# Refining a minibinder against a PBP domain-containing protein

The target was a PBP domain-containing protein from Gammaproteobacteria.

Target sequence: MRHLAARVLLSLCLVSVLGWSGHEPASAQEPGAQDIVVIAHPDVTVRHMDRDSLRAIFAMRQRAWPDGQSAQVFVLPNDNSIHATFVKEWLSVYPHQLQLAWDRMVFSGTGQAPHRVRTQQQMLVEVASTAGSIGYIAREYLDERVQVITME

Starting binder: DDDLSEEDEEKMNEIINKLFQNIGYDVQFLFELLKEAQELAKKNGGNKRLQLLIFIIKRQIMSHSDSAEELSKEQGFDLAPSRAELAAMQAAQ

Predicted starting complex, target first:
């Protein structure tokens, strides 16, 4: 583990140096969305989702999986950088727009906000232990207790 | 929750419509909505829907700009939720 991390850091440095020698702005590193995985409880039978389906689930507009199982949505705090990257890159909305959509449903009594967790570790624990649940984490937090949902 | 007068209920409904129709807009507009909601709440102490509305408006202002708190102090607003506002949000969830 520690030796792998050191080798990864060295490789990233070498790639960065070589890349900037060429001045390739359009092909520069794009951290963020590629480092995030959407995770679900193992009992969720959906393995792939398009962006519109992901958005409907996380906006709490769709409250059930296609098989009728209740969807349990977990999100990180609004000021969390993983949250901001996920919402912008995967859902193509701003965090405050998503929050206002939840607030509208709560204020009108027509829906619920998702469950909030404080940390990515808590996200992993809650998704691993909650039937029908979905969330997101940085890939470095991923372990075998959850499955990954891929975006098509 | 105490009932609002017909006039005050109409004012609250106008604020609600403006807030939810103007997503992600001008932060100064949100401060104007906050002022109107706080004036209604001052007249109608204990109204839980007004407290919830104020909480939502404050949260939207805080998410629009890194300088929102500084701007709020210049305009005389406190963006920290009150105990009544927090209680209203918790009860609504």
């Amino acid at each position: 583990m520690r030796h792998l991390a050191a080798r990864v850091l060295l490789s990233l440095c070498l790639v960065s140096v070589l890349g900037w020698s060429g001045h390739e702005p359009a092909s520069a590193q794009e951290p963020g969305a590629q480092d995030i995985v959407v995770i679900a409880h193992p009992d969720v039978t959906v393995r792939h989702m398009d962006r519109d389906s992901l958005r409907a689930i996380f906006a709490m507009r769709q409250r059930a999986w296609p098989d009728g199982q209740s969807a349990q949505v977990f999100v990180l705090p609004n000021d969390n950088s993983i949250h901001a990257t996920f919402v912008k890159e995967w859902l193509s909305v701003y965090p405050h727009q998503l929050q206002l959509a939840w607030d509208r449903m709560v204020f009108s009594g027509t829906g619920q906000a998702p469950h909030r967790v404080r940390t990515q570790q808590q996200m992993l624990v809650e998704v691993a232990s909650t039937a029908g649940s979905i969330g997101y984490i940085a890939r470095e937090y991923l372990d075998e207790r959850v499955q990954v949902i891929t975006m098509e | 929750d105490d009932d609002l007068s017909e006039e005050d209920e109409e004012k609250m409904n106008e604020i609600i419509n403006k807030l939810f129709q103007n997503i992600g807009y001008d932060v100064q507009f949100l401060f104007e909505l906050l002022k109107e909601a706080q004036e209604l709440a001052k007249k109608n102490g204990g109204n839980k829907r007004l407290q919830l509305l104020i909480f939502i408006i404050k949260r939207q202002i805080m998410s629009h700009s890194d300088s929102a708190e500084e701007l709020s102090k210049e305009q005389g607003f406190d963006l920290a939720p009150s105990r009544a506002e927090l209680a209203a949000m918790q009860a609504a969830q």

All structures and binding effects described here were inferred by computation, not observed in experiments.

## Step 1: I56L

I56, in the binder's third helix, rested against target D103 and F107. Replacing it with leucine was computed to be unfavorable, so the starting design remained the current lead. Leucine touched the same residues, and the contacts alone did not explain the loss.

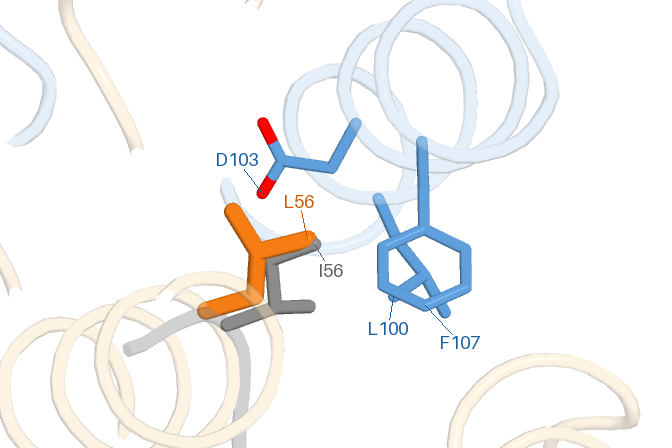
I56L beside target L100, D103 and F107, with the old side chain gray, the new one orange and target residues blue. Only one of the repeated predictions is pictured each time, with dashes for its possible hydrogen bonds; the text counts only contacts that most of the models share.

## Step 2: K11E, R59K and Q60E

Binder K11 had no stable target contact. R59 lay against target Q99 and formed a salt bridge with D103, while Q60 touched target L100 and hydrogen-bonded to the H96 backbone. With all three replaced, computed binding went down sharply.

No reliable complex emerged, and the variant was dropped. Lysine keeps arginine's charge but not its geometry, and glutamate lacks glutamine's hydrogen-bond donor, so either could have contributed.

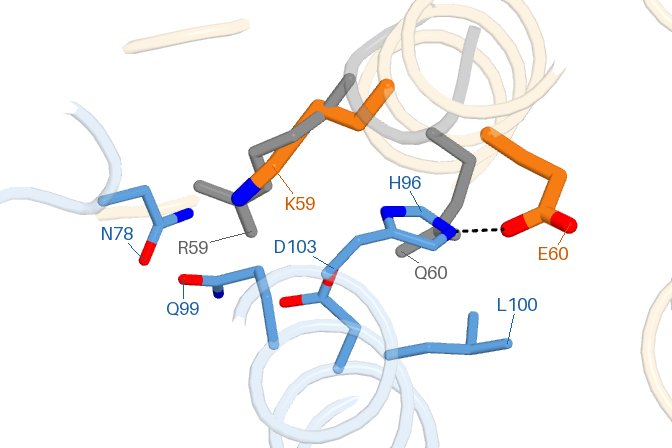
R59K and Q60E near target H96, Q99, L100 and D103.

## Step 3: R59N

Binder R59, the salt-bridge partner of target D103, alone became asparagine. The variant came out far behind in the prediction, with no dependable binding mode. A short, neutral side chain probably could not replace arginine's reach and charge.

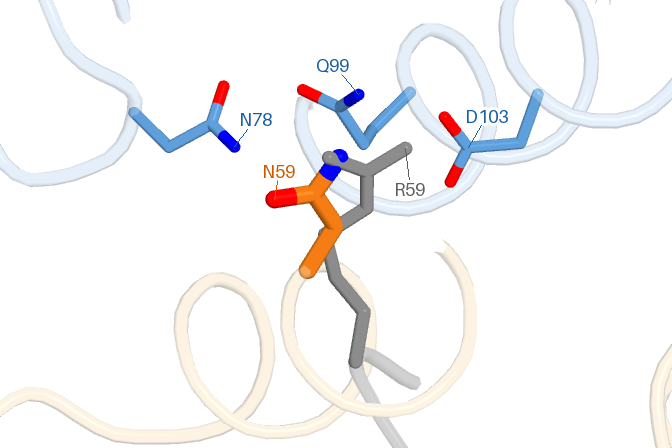
R59N with target N78, Q99 and D103.

## Step 4: G24M, L53F and I56N

Binder G24 had no consistent partner, whereas L53 and I56 both touched target F107, and I56 also met D103. The substitutions were predicted to be very damaging and were discarded. The binder could not be placed reliably, perhaps because added bulk and polarity spoiled the hydrophobic surface around F107.

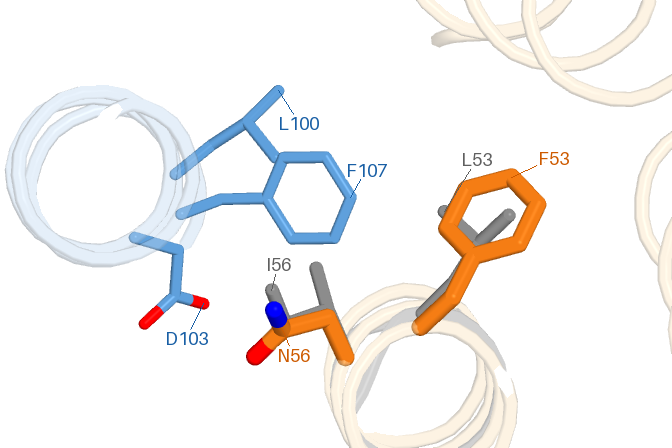
L53F and I56N, overlaid on the earlier pose, near target L100, D103 and F107.

## Step 5: Q21N, I23E and H64V

Binder Q21 lacked a steady contact, I23 grazed target Q97, and H64 grazed target H96. Together, the substitutions were predicted to strengthen binding, and all three entered the current lead.

N21 hydrogen-bonded to target R104, V64 settled against target H96, and E23 made no lasting contact. Either new interaction may have helped, but their effects were not separated.

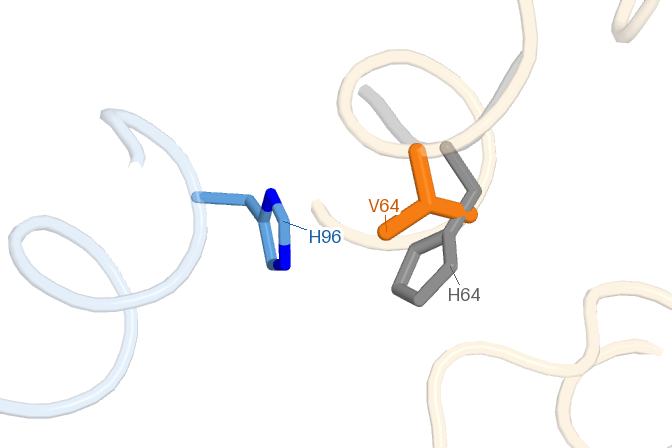
H64V beside target H96.

## Step 6: Q60T

Threonine replaced binder Q60, which had bonded to the target's H96 backbone and leaned on L100. Computed binding went down, and glutamine stayed. T60 only brushed L100 and was probably too short to reach the backbone.

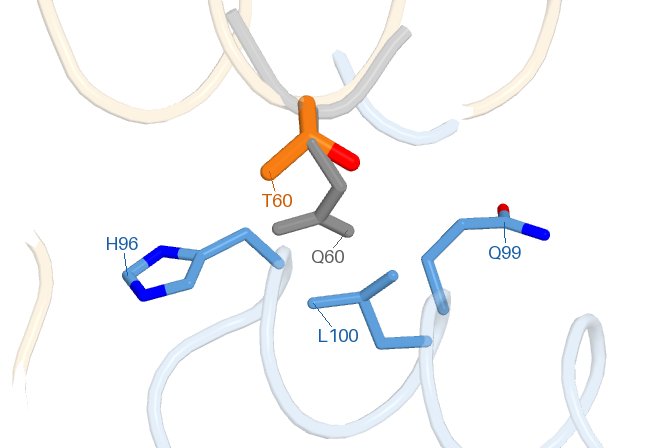
Q60T near target H96, Q99 and L100.

## Step 7: S63P

Binder S63, in the third helix against target H96, became proline. This came out behind the current lead in the prediction. P63 had no steady contact, and binder Y25 and V64 also lost theirs with H96. Proline lacks the backbone NH used in helical hydrogen bonds and may have distorted this region.

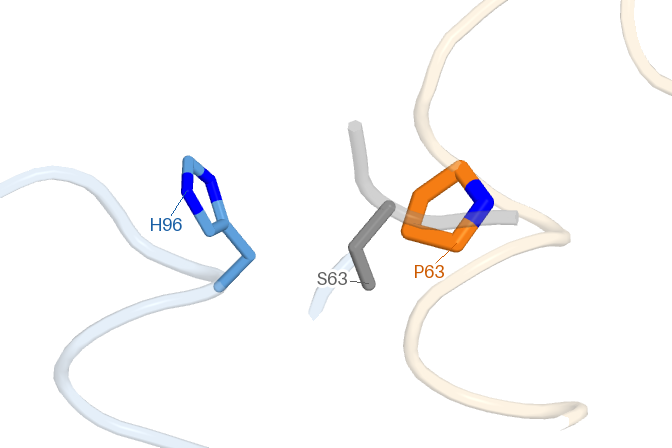
S63P beside target H96.

## Step 8: N21Q, I54V and E74L

Binder N21, hydrogen-bonded to target R104, reverted to glutamine, alongside substitutions at I54 and E74, neither of which engaged the target. The combination was computed to be unfavorable and was set aside.

Q21 scarcely reached R104, and the other two still had no partners. That suggested the hydrogen bond was useful, although effects within the binder could also have mattered.

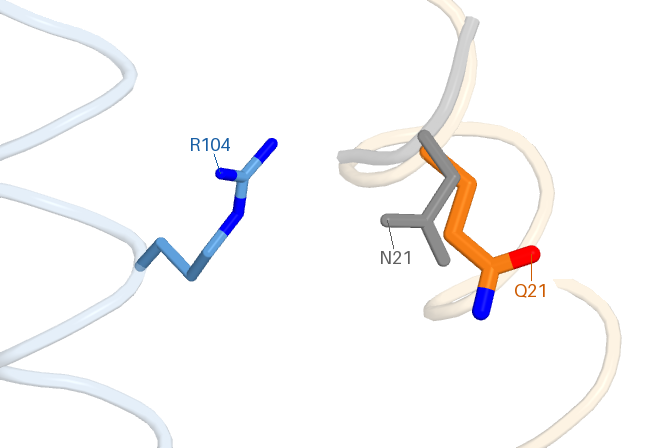
N21Q beside target R104.

## Step 9: F55A

F55, in the binder's third helix but without a stable target contact, was cut back to alanine. This was predicted to weaken binding, so phenylalanine remained. A55 made no contact either, but binder Q60 lost its bond to the target's H96 backbone. The ring may have helped position the helix.

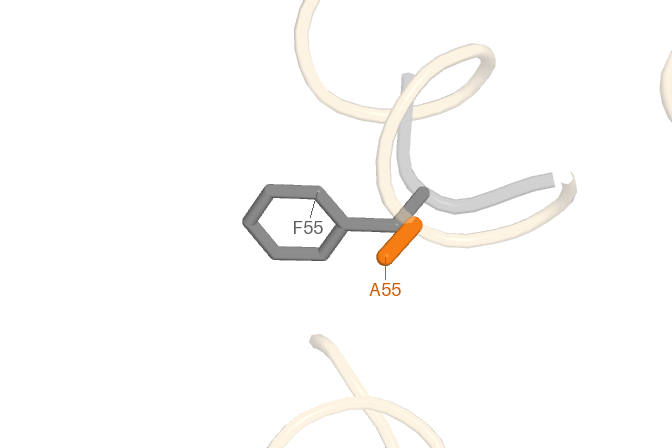
F55A, with no target residue close enough to draw.

## Step 10: S65K, D66Q and A92V

Binder loop residues S65 and D66 had no regular partners, and A92 in the fifth helix just skimmed target V106. Their replacement came out far behind the current lead in the prediction. No trustworthy complex was found, a loss that such sparse contacts did not explain.

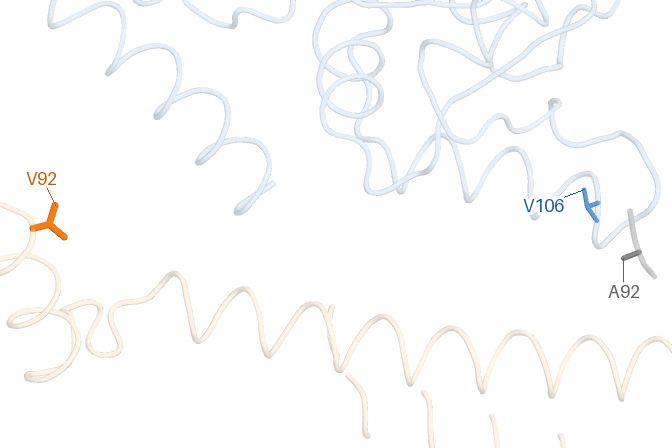
A92V, overlaid on the earlier pose, beside target V106.

## Step 11: N21W, L52W and R59S

Binder N21 bonded to target R104, L52 touched target F107, and R59 paired with target D103. The substitutions were computed to be strongly unfavorable, and none was kept. The binding mode became uncertain. Losing arginine might have sufficed, as in step 3, though two bulky tryptophans could also have crowded the interface.

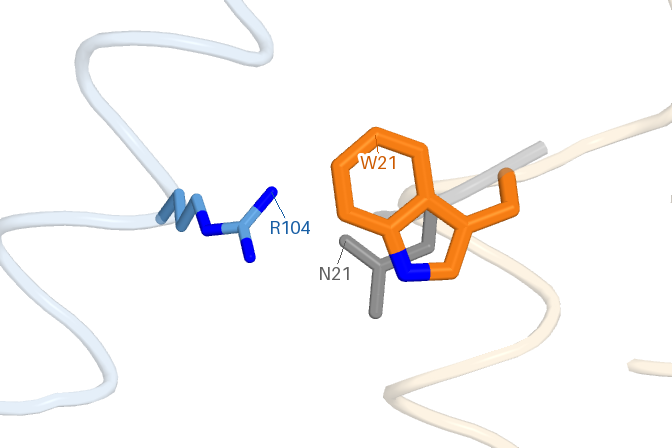
N21W, overlaid on the earlier pose, beside target R104.

## Step 12: S63L

Binder S63, whose only target partner was H96, became leucine. Computed binding went up, and this variant became the current lead.

L63 kept the H96 contact and also reached target N78 and Q99. Leucine suits helices, and its larger side chain probably filled space that serine left open. Even polar residues offer surfaces for such packing.

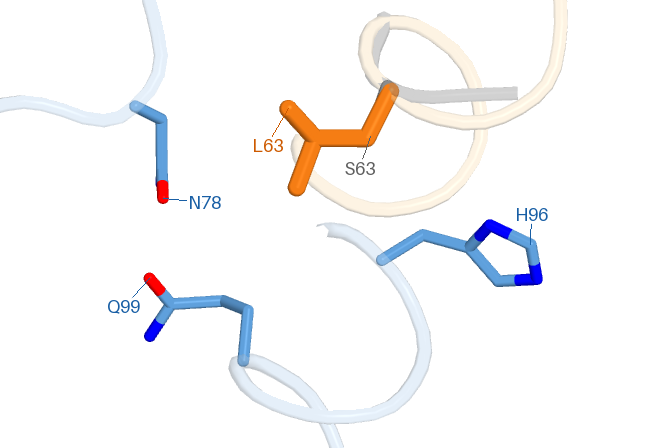
S63L among target N78, H96 and Q99.

## Step 13: L19V, R59L and L63F

Binder L19 touched target L100, R59 held the salt bridge to target D103, and L63 met target N78, H96 and Q99. Changing all three was predicted to be severely damaging, leaving the current lead in place. No convincing complex formed in the model. Leucine cannot pair with aspartate, a likely cause, though the other substitutions may have added to it.

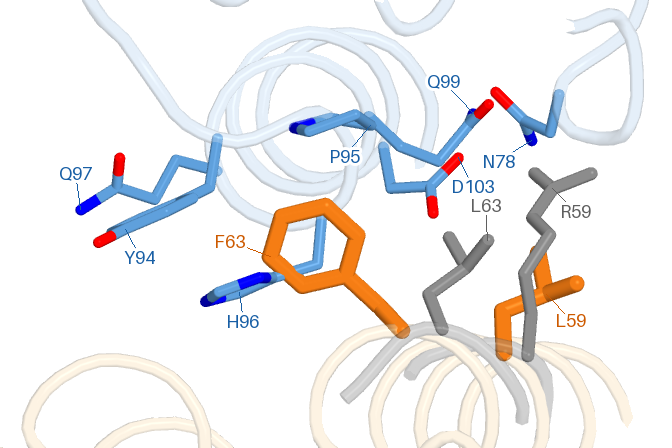
R59L and L63F, overlaid on the earlier pose, near target N78, H96, Q99 and D103.

## Step 14: Q60R

Arginine replaced binder Q60, the partner of target L100 and the H96 backbone. The substitution was predicted to weaken binding and was not adopted. R60 still lay against L100 but lacked the hydrogen bond. Together with Q60T, this suggested that glutamine's value lay in its well-placed amide.

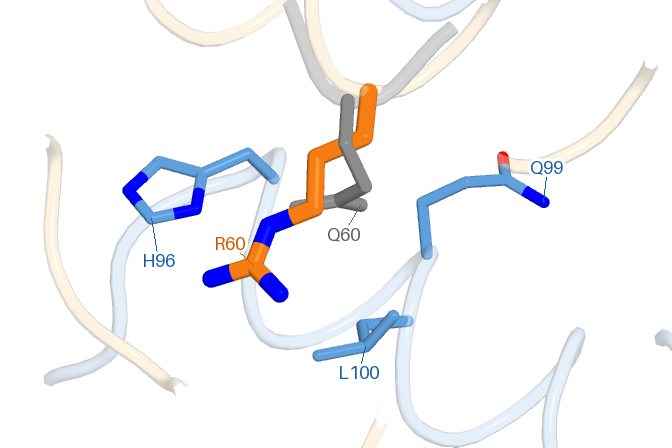
Q60R near target H96, Q99 and L100.

## Step 15: R59K, Q60E and L63A

These three binder positions had together contacted target N78, H96, Q99, L100 and D103. The variant came out far behind the current lead in the prediction and could not be positioned with confidence. As in step 2, two polar interactions were probably disturbed, and alanine would also have offered less packing surface.

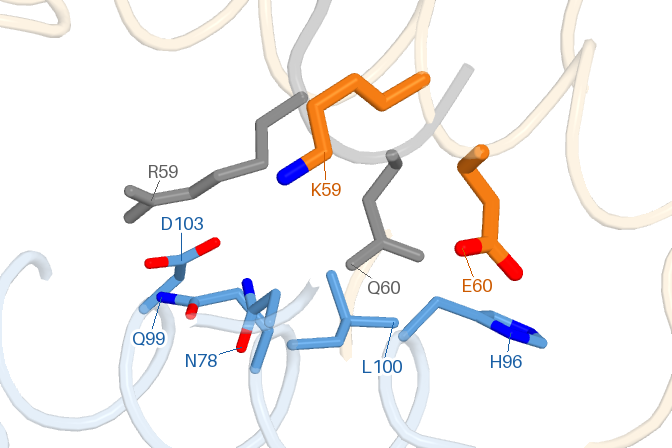
R59K and Q60E near target N78, H96, Q99, L100 and D103.

## Step 16: Y25V

Binder Y25, a loop residue resting on target L100, became valine. The substitution was predicted to be tolerated, with no clear gain, so tyrosine stayed. V25 only grazed target H96, suggesting that the ring's contact with L100 was dispensable.

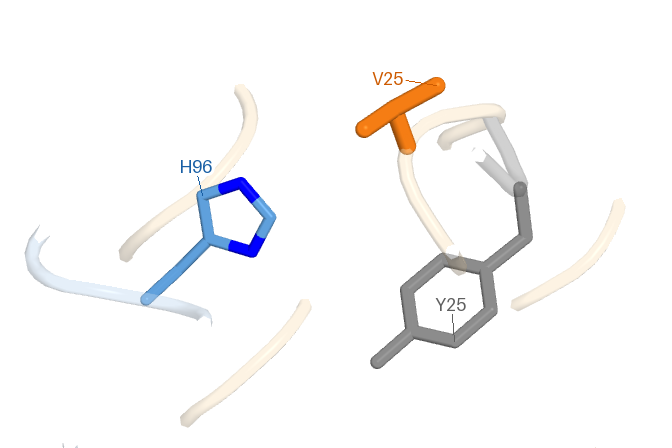
Y25V beside target H96, with the old binder overlaid on the new pose.

## Step 17: L19I

L19, in the binder's first helix against target L100, became isoleucine. Computed binding was essentially unchanged, and the current lead was retained. I19 made only glancing contact with L100, while binder Y25 gained a hydrogen bond to target Q97, possibly offsetting the looser fit.

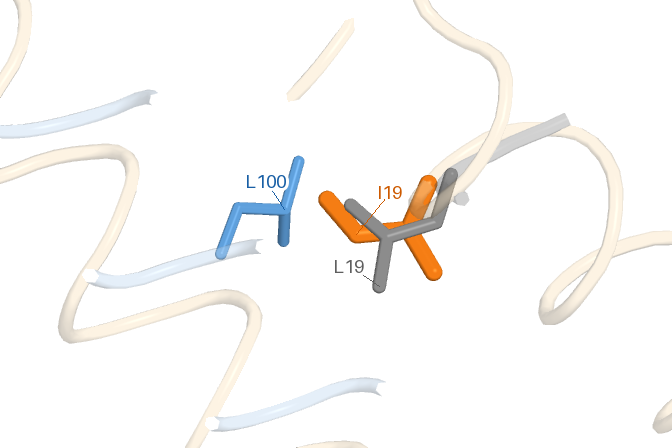
L19I beside target L100.

## Step 18: L19S, Y25R and V64F

Binder L19 and Y25 both touched target L100, and V64 touched target H96. Replacing them was computed to be unfavorable, and the variant was dropped.

The binder shifted. S19 and R25 had no stable contacts, while F64 met both H96 and L100. Binder M12 reached target F107 and binder Q93 reached target A113, but binder F20 lost F107 and Q60 lost its bond to the H96 backbone. The new contacts apparently did not make up for the old.

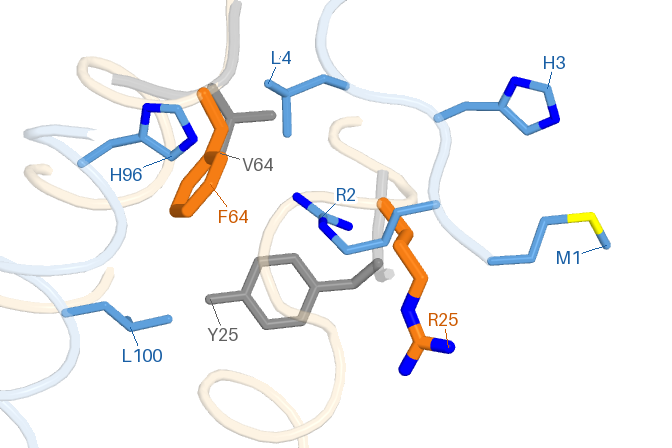
Y25R and V64F with target H96, L100 and M1 through L4, with the old binder overlaid on the new pose.

## The resulting design: Q21N, I23E, S63L and H64V

The best design carried the substitutions from steps 5 and 12. It came out far ahead of the starting binder in the prediction, with a confidently modelled interface.

Final binder: DDDLSEEDEEKMNEIINKLFNNEGYDVQFLFELLKEAQELAKKNGGNKRLQLLIFIIKRQIMLVSDSAEELSKEQGFDLAPSRAELAAMQAAQ

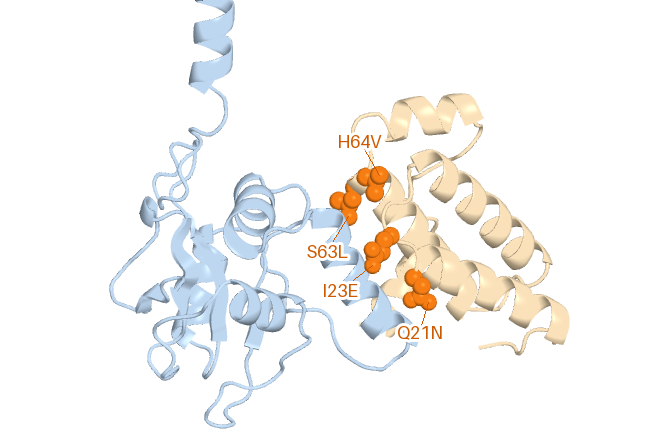
The final complex, with the target pale blue, the binder pale orange and substituted side chains as orange spheres.

## What this target wants from a binder

The predictions favored a hydrophobic surface around target F107, supplied by binder I16, F20, L52, L53 and I56, with R49 alongside. F20 also spanned target L100, D103 and R104. Shape seemed to matter, since even leucine at position 56 fell behind.

They also favored arginine at binder position 59 to pair with target D103, glutamine at 60 to bond to the target's H96 backbone, and leucine at 63 to cover target N78, H96 and Q99. Asparagine at 21 and valine at 64 added contacts, but were favored only as part of a group. Positions 19 and 25 each tolerated another hydrophobic residue.

The predictions argued against proline at 63, trimming F55 to alanine, and giving up Q60's hydrogen bond. Above all, they argued against replacing binder R59, as every variant without it showed a large drop in computed binding.